The target is a DUF3859 domain-containing protein from Xanthomonadales, and the sequence used here may be just one domain of it. The binder is an antibody Fv, made of a heavy and a light variable domain, and its site is a patch of strands and loops with a little helix.

Target sequence: MSSIPLAAIKWHDLPASDIRIAETGISLVIAPYNEASCSYEPRVLRITNAQTISFNMTGTVSAKDLSSMEISTFTYSTAPSGRITGTIGLLPGQAGFWELSFSDAQWELTDA

Starting binder: VH: EVQLLESGGDLIQPGGSLRLSCAASGVPISKYKMSWVRQAPGKGLEWVSIIRSDGDIYYADSVKGRFTISRDNSKNTLYLQMHSLRAEDTAVYYCARVFYGFLMYVWGKGTTVTVSS VL: DIVMTQSPSFLSASVGDRVTITCRASQGISNFLAWYQQKPGKAPKLLIQAASTLQSGVPSRFSGSGSGTEFTLTISSLQPEDFATYYCQQYIASPATFGQGTKVEIK

Structure prediction before any mutation:
């Protein structure tokens, strides 16, 4: 099956929802923008088997915000193994900011 | 908490130029998508333009080539520069903070542009 | 462009009535559907996003449902302050497009 490389995605301003943090890792639904179709296209991003996971939150984030957030940034580095270390910045609808950080993780991007 | 205040609307003749401003407070506009939406008298809502946080810009076909969206992050202000104005550009112009795709999450109060000879 | 069609365009109702407004998209938009309320001389106000999620401060008598191409806005018991024009909007694709509006007036 085809997969979209992380570097092919323009991460700024992407819709993000269904954010889950569990023992199996981090998952969220993101919607990359397809310039050819002029539309957002939902995908599931999974970050698994991370050595560490941390998150920081500035301001108030309500339960309703977890269903509708926007990616501000995604910065990462890729090891020779293909594993990644990085931080996803998330904006809620109201003021506030989340950062989800992980080290030496596997990743997968699949159709929603 | 996020507030948007438009200004610069005026009465102008066809072919004229006008610049609209939208002052934002409560959030830095550099982190968000910002849009202009207009409403002709007695009519519905029409999207005009959007600037994304990374600087990408899109226009409705009806204004492409005549209108320019921009922002000044140091002043936290969004602009719409309008040239070659036509009668059909007559409308209340709203700025909006865009969120989660093209959702007009927060609206300003509007500024009225009237194009009439 | 994704065409958004509202029904009805105009509706006359009494205080206390249950009001239902429908919105149809010309192609699938998932749950990327917003509802706005606009009173005369005022800016639109976001009521509902994601088809069914009420914005903070919106009374619980408002509700939304649907996905894909068919959506509804319901006001369970119409109040005097609810007489306004209501717009749906898809926000999945450019250009962002709005329904033509539904004006709700006092009978």
């Amino acid at each position: 099956m085809s997969s979209i490389p992380l570097a092919a995605i323009k991460w700024h301003d992407l819709p993000a929802s269904d954010i889950r943090i569990a023992e199996t890792g981090i998952s969220l639904v993101i919607a990359p923008y397809n310039e050819a179709s002029c539309s957002y296209e939902p995908r599931v991003l999974r970050i698994t088997n991370a050595q560490t996971i941390s998150f920081n939150m500035t301001g108030t984030v309500s339960a309703k915000d977890l269903s509708s957030m926007e990616i501000s940034t995604f910065t990462y580095s890729t090891a020779p193994s293909g594993r990644i270390t990085g931080t996803i910045g998330l904006l809620p609808g109201q003021a506030g900011f989340w950062e989800l950080s992980f080290s030496d993780a596997q990743w997968e991007l699949t159709d929603a | 908490e996020v507030q948007l205040l438009e200004s610069g609307g005026d009465l102008i003749q066809p072919g004229g130029s006008l610049r609209l401003s939208c002052a934002a407070s409560g959030v830095p506009i550099s982190k968000y998508k910002m849009s202009w939406v207009r409403q002709a008298p007695g009519k519905g809502l029409e999207w005009v333009s959007i600037i994304r946080s990374d600087g990408d810009i899109y226009y409705a076909d009806s204004v492409k080539g005549r209108f320019t969206i921009s922002r000044d992050n140091s002043k936290n202000t969004l602009y719409l520069q309008m040239h070659s104005l036509r009668a059909e550009d007559t409308a209340v112009y709203y700025c909006a903070r865009v969120f989660y795709g093209f959702l007009m999450y927060v609206w300003g109060k509007g500024t009225t542009v009237t194009v009439s000879s | 462009d994704i065409v958004m069609t509202q029904s009805p365009s105009f509706l006359s109702a009494s205080v206390g009535d249950r009001v239902t407004i429908t919105c149809r998209a010309s192609q699938g938009i998932s749950n990327f559907l917003a509802w706005y309320q606009q009173k005369p001389g005022k800016a639109p106000k976001l009521l509902i996003q994601a088809a069914s999620t009420l914005q903070s401060g919106v009374p619980s008598r408002f509700s939304g449902s649907g996905s894909g191409t068919e959506f509804t806005l319901t006001i369970s018991s119409l109040q005097p302050e609810d007489f306004a024009t209501y717009y749906c909007q898809q926000y999945i694709a450019s250009p962002a497009t709005f329904g033509q509006g539904t004006k709700v007036e006092i009978k």

Numbering runs sequentially along each chain, without an antibody numbering scheme. Binder residues are labelled heavy or light, and unlabelled residues belong to the target. All structures and binding outcomes here are computed rather than measured.

At the start, heavy CDR-H3 lies against the strand residues P15 to S17, M69 and E70, and reaches the loop residues Y33, Y40, P92 and G93. Heavy CDR-H2 faces the charged residues K10 and D13, while light CDR-L3 runs alongside C38 to Y40. Each variant is built on the baseline, the best design so far, and compared with it.

With heavy K33I in place, the binder is predicted to roughly match the baseline. This CDR-H1 lysine forms a salt bridge with E70. Isoleucine gives that up and rests against D13, while heavy D54 gains a hydrogen bond to H12. Either the new contacts compensate or the bridge is worth little, as is common when charges are well solvated. The lysine stays.

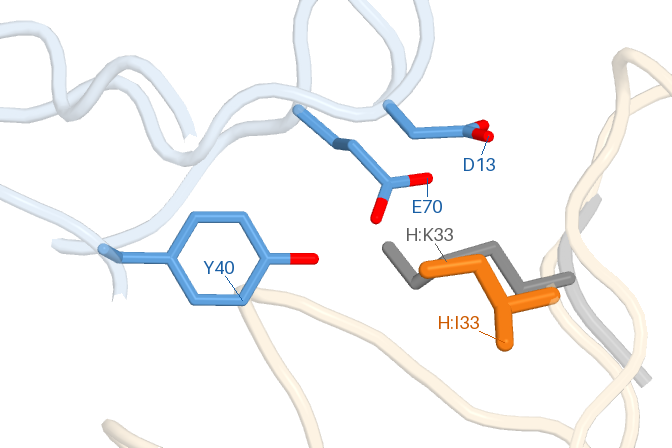
Heavy K33I near D13, Y40 and E70, with the old side chain in gray, the new one in orange and target residues in blue. The close-ups each come from a single predicted structure, whose polar contacts are dashed; the text goes by what most predictions agree on, which may be fewer bonds.

When heavy Y105F and light A93R are made together, predicted binding suffers badly. In the baseline, heavy Y105 of CDR-H3 touches G93, and light A93 of CDR-L3 sits against S39. The variant has no reliable bound structure, so its contacts cannot be read. A long, charged arginine seems more disruptive than a missing hydroxyl, but the pair does not tell us which is responsible. Neither is kept.

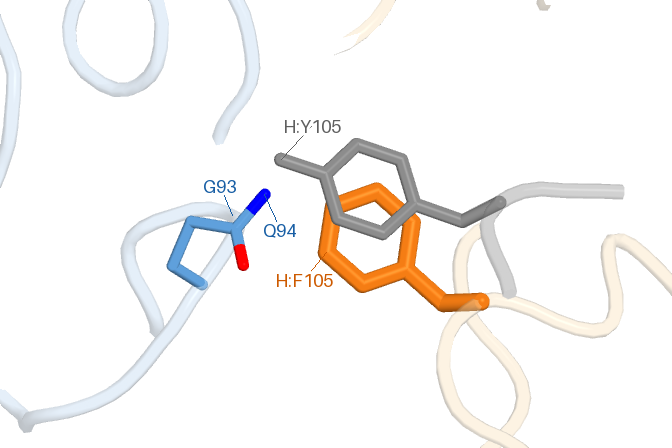
Heavy Y105F beside G93 and Q94.

In the light S30F variant, the modelled bond with the target is stronger than in the baseline. The CDR-L1 serine makes no lasting contact, whereas phenylalanine reaches P42. Aromatic rings pair well with the nonpolar ring of proline, so the gain plausibly comes from covering unused surface. Heavy D54 also loses its close approach to the similarly charged D13. Light F30 joins the baseline.

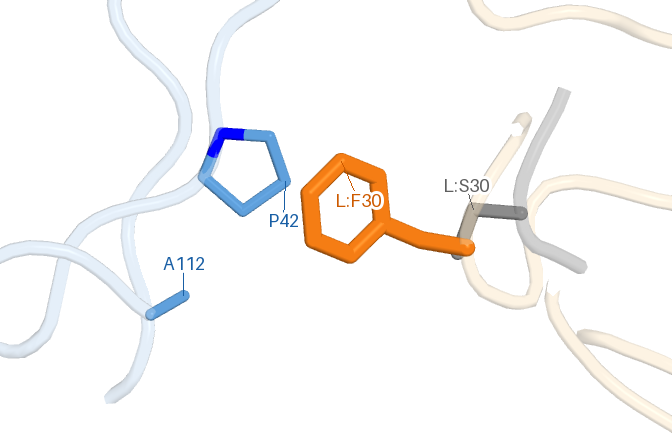
Light S30F with P42 and A112.

Against this baseline, heavy Y100F with light F32Y is predicted to win on binding. Heavy Y100, in CDR-H3, lies over P15, A16, S68 and M69 and hydrogen-bonds to S17. Phenylalanine keeps that packing and the backbone hydrogen bond to E70, and now simply rests against S17. In CDR-L1, light residue 32 touches P15 and P42 with either ring. The hydroxyl at heavy 100 thus looks dispensable, but the contacts change too little to explain the gain or credit either mutation. Both are carried forward.

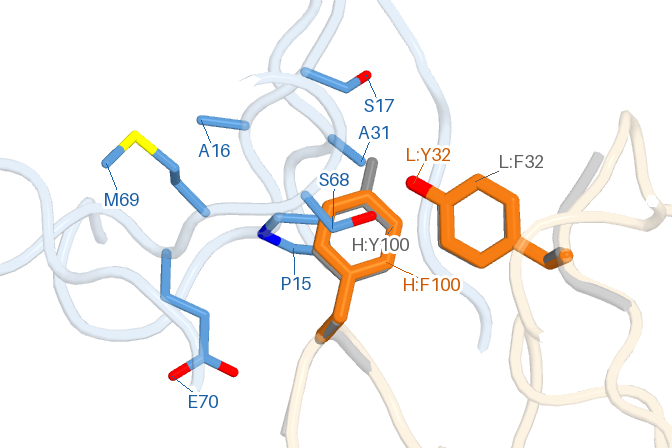
Heavy Y100F and light F32Y among P15, A16, S17, A31, S68, M69 and E70.

Under the heavy F99Y variant, interaction with the target is expected to be disfavoured. This CDR-H3 phenylalanine nestles among S68, M69, E70, P92 and G93. Tyrosine retains most of that packing and adds hydrogen bonding to the backbone of S68, M69, L91 and G93. That sounds attractive, but a buried hydroxyl must shed its water and find room, and the new bonds may not repay the cost. Heavy D54 also moves close to D13 again. Phenylalanine stays.

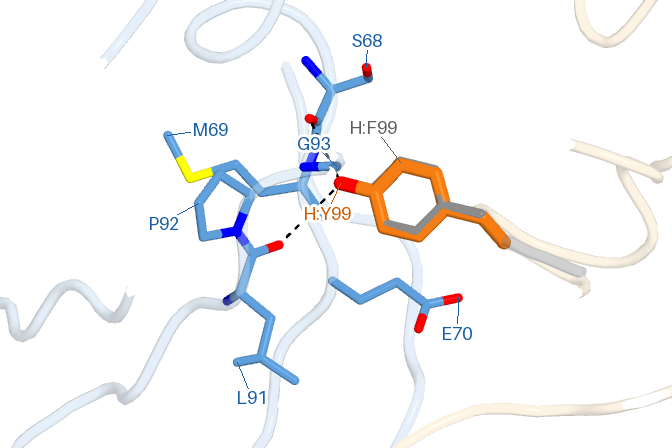
Heavy F99Y surrounded by S68, M69, E70, L91, P92 and G93.

With light L54Y and light A93P in place, the binder is predicted to underperform the baseline by a wide margin. Light L54, in CDR-L2, makes a backbone hydrogen bond to K64, which the tyrosine only grazes. Proline at light 93 loses the contact with S39. The whole binder shifts: heavy R52 gains a salt bridge with D13 and light Y32 meets Y40, but hydrogen bonds from heavy S53 to H12 and heavy Y58 to E35 disappear. Proline may distort CDR-L3 between light I92 and light S94, whose backbones bond to the target, though neither mutation is tested alone. Both are dropped.

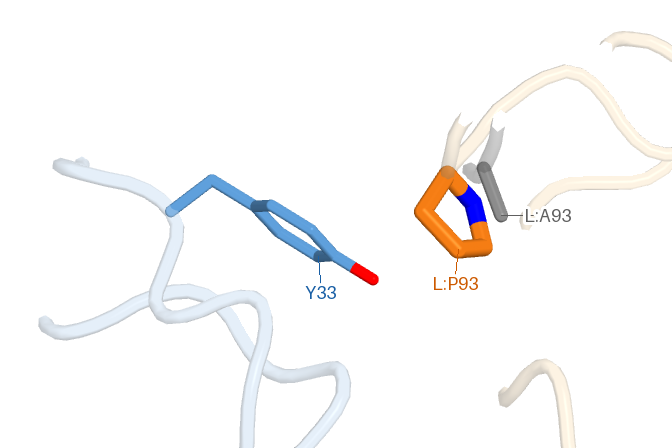
Light A93P near Y33, with the old binder laid onto the new pose.

For heavy S53T with heavy D54S, both in CDR-H2, predicted binding is essentially unaffected. Heavy S53 hydrogen-bonds to H12 and D13, which threonine only brushes. Heavy D54 has a salt bridge with K10, while serine has no stable partner. The bond from light L54 to K64 also goes. Losing so much at no apparent cost suggests these polar contacts contribute little overall. The baseline is unchanged.

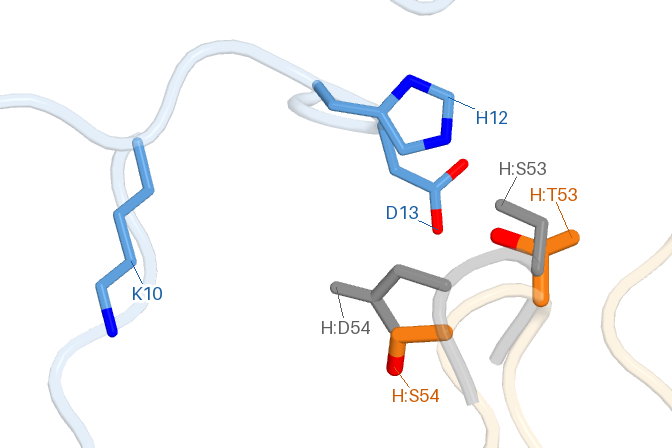
Heavy S53T and heavy D54S facing K10, H12 and D13.

In the heavy K31R variant, the computed bond with the target is about as strong as in the baseline. Neither side chain holds a contact from this CDR-H1 position, so exchanging one positive residue for another probably changes little. The mutation is not adopted.

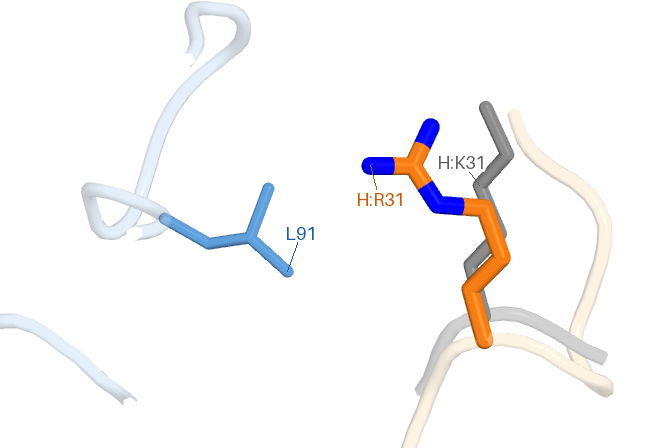
Heavy K31R with L91.

Against the baseline, heavy D56P likely ties on predicted binding. This CDR-H2 aspartate forms a salt bridge with K10 but also sits near the negative E35. Proline removes attraction and repulsion together, and the two may roughly cancel. Meanwhile heavy D54 settles against H12 and closer to D13. The aspartate is retained.

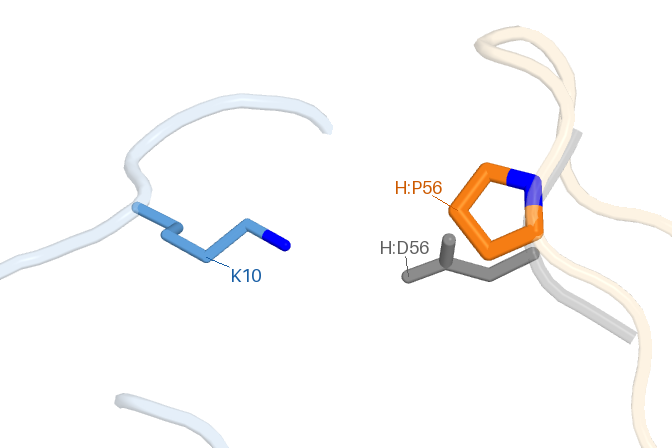
Heavy D56P near K10.

Under the heavy F100W variant, the modelled interaction is strongly disfavoured. Tryptophan keeps the backbone bond to E70 and still touches P15, S17, S68 and M69. It trades packing against A16 for hydrogen bonding to the backbone of A16 and M69, and heavy D54 edges toward D13. These contacts do not explain so large a loss. Since both tyrosine and phenylalanine fit here, the larger double ring may strain the fit. Heavy F100 stays.

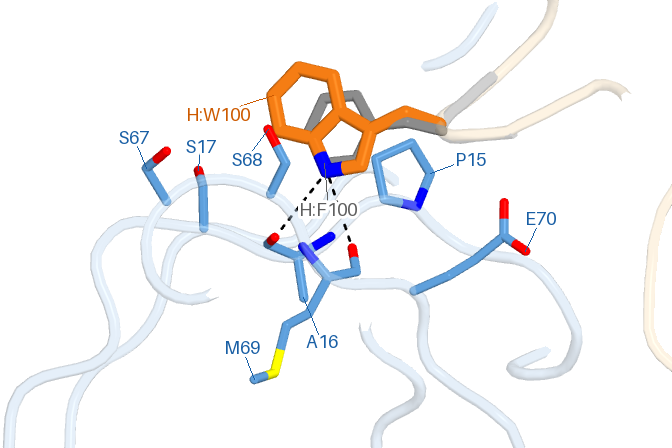
Heavy F100W against P15, A16, S17, S67, S68, M69 and E70.

With heavy R97G in place, the binder is expected to underperform the baseline. The arginine, at the base of CDR-H3, hydrogen-bonds to the backbone of G93. Glycine cannot, and heavy Y105 loses its hold on G93 as well. Replacing a long side chain with flexible glycine probably loosens the loop besides removing a bond. The arginine is kept.

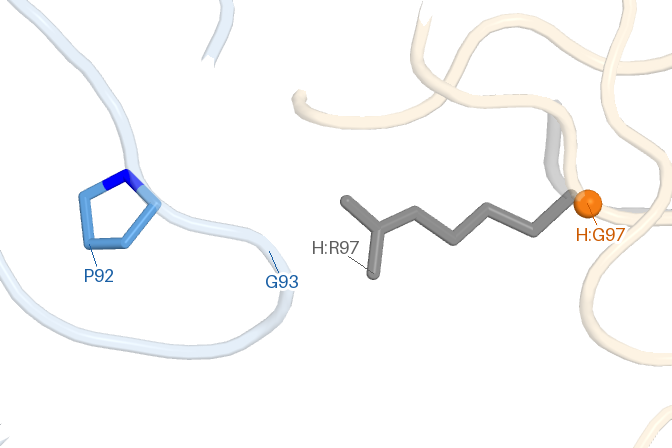
Heavy R97G beside P92 and G93.

With light I92W, predicted binding suffers severely. This CDR-L3 isoleucine leans against Y40, and the two residues also hydrogen-bond backbone to backbone. With tryptophan, no dependable complex emerges. Backbone pairing fixes where a side chain points, so a likely explanation is that the bulky ring has nowhere to go. Isoleucine stays.

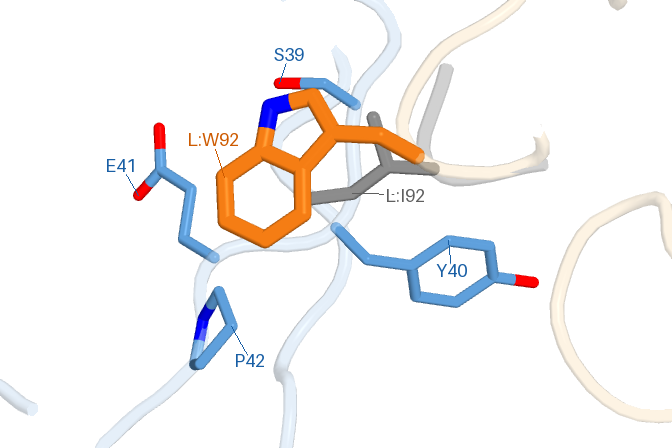
Light I92W near S39, Y40, E41 and P42, with the variant laid onto the earlier design's pose.

In the heavy R52W variant, the predicted bond with the target is stronger than in the baseline. The CDR-H2 arginine only skims H12, D13, Y33 and Y40, whereas tryptophan sits firmly against H12, D13 and Y33. A broad, rigid ring seems to fill space that the flexible arginine uses poorly. CDR-H1 engages too: heavy V27 meets A95, and heavy Y32 touches L91 and hydrogen-bonds to the backbone of P92. The gain comes despite losing the heavy K33 salt bridge to E70 and the heavy Y58 bond to E35, although the repulsion between heavy D56 and E35 also goes. Heavy W52 enters the baseline.

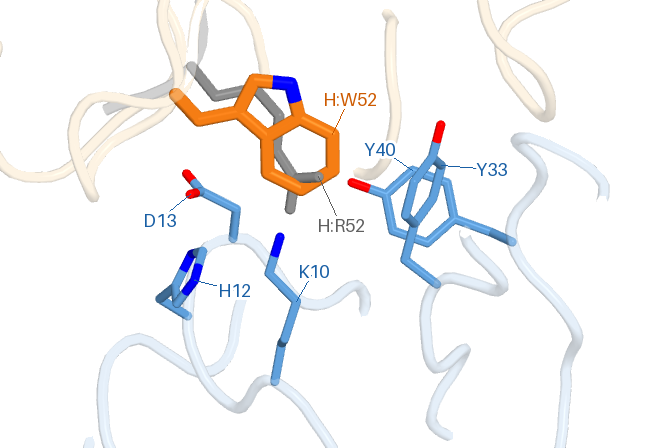
Heavy R52W among K10, H12, D13, Y33 and Y40.

Against this baseline, heavy S53T with heavy G101L is predicted to lose heavily on binding. Heavy S53 hydrogen-bonds to H12 and D13, and heavy G101, in CDR-H3, lies just within reach of P15, Y40 and E70. The variant yields no trustworthy bound structure. Threonine was tolerated earlier, which casts suspicion on leucine crowding a space suited to glycine. That test had a different partner mutation and lacked heavy W52, however, so the blame is uncertain. Neither is kept.

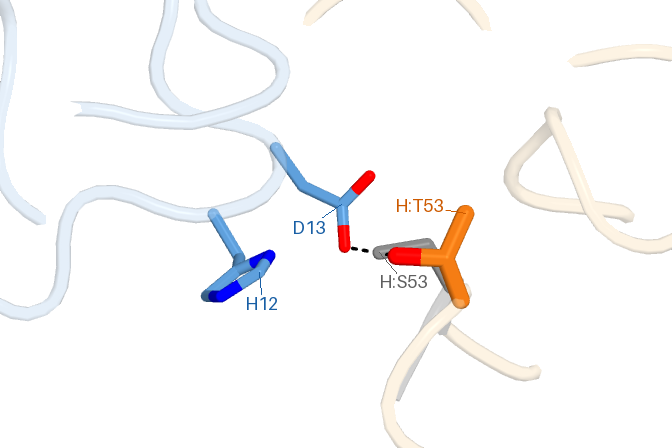
Heavy S53T beside H12 and D13.

Under the heavy F102L variant, interaction with the target is predicted to be disfavoured. This CDR-H3 phenylalanine contacts both Y33 and Y40, but leucine reaches only Y40. Heavy K33 exchanges a hydrogen bond to Y40 for salt bridges with D13 and E70, and heavy D56 again approaches E35. The added bridges apparently cannot make up for the lost aromatic packing. Phenylalanine stays.

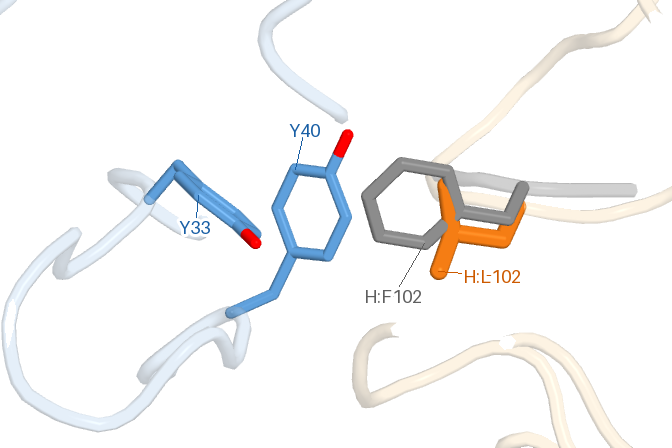
Heavy F102L with Y33 and Y40.

The best design overall is therefore the heavy R52W variant, which also carries heavy Y100F, light S30F and light F32Y. Its interface is modelled with confidence, and it is predicted to bind far better than the starting design.

Final binder: VH: EVQLLESGGDLIQPGGSLRLSCAASGVPISKYKMSWVRQAPGKGLEWVSIIWSDGDIYYADSVKGRFTISRDNSKNTLYLQMHSLRAEDTAVYYCARVFFGFLMYVWGKGTTVTVSS VL: DIVMTQSPSFLSASVGDRVTITCRASQGIFNYLAWYQQKPGKAPKLLIQAASTLQSGVPSRFSGSGSGTEFTLTISSLQPEDFATYYCQQYIASPATFGQGTKVEIK

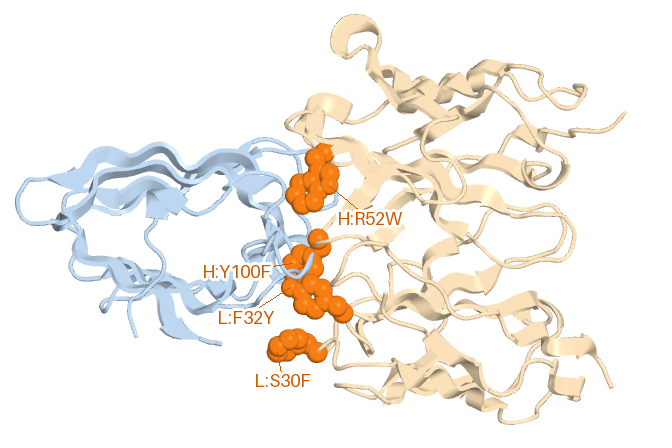
The whole final complex, with the target in pale blue, the binder in pale orange and side chains that differ from the start as orange spheres.

For this target, the predictions favor an interface carried by well-fitted aromatic rings. In CDR-H3, that means phenylalanine at heavy 99 against M69, P92 and G93, at heavy 100 over P15 to S17, and at heavy 102 against Y33 and Y40, with heavy R97 bonding to the G93 backbone. Around this core, they favor tryptophan at heavy 52 against H12, D13 and Y33, and phenylalanine at light 30 against P42. CDR-L3 appears best left with its backbone paired to C38 and Y40, isoleucine at light 92 and, more tentatively, alanine at light 93.

The predictions argue against a hydroxyl at heavy 99, tryptophan at heavy 100 or light 92, and smaller replacements such as glycine at heavy 97 or leucine at heavy 102. Bulk at heavy 101 is also suspect, though it is tested only in a pair. The salt bridges to K10 and E70 look individually expendable, and extra polar contacts bring no predicted benefit where they come with a poorer fit.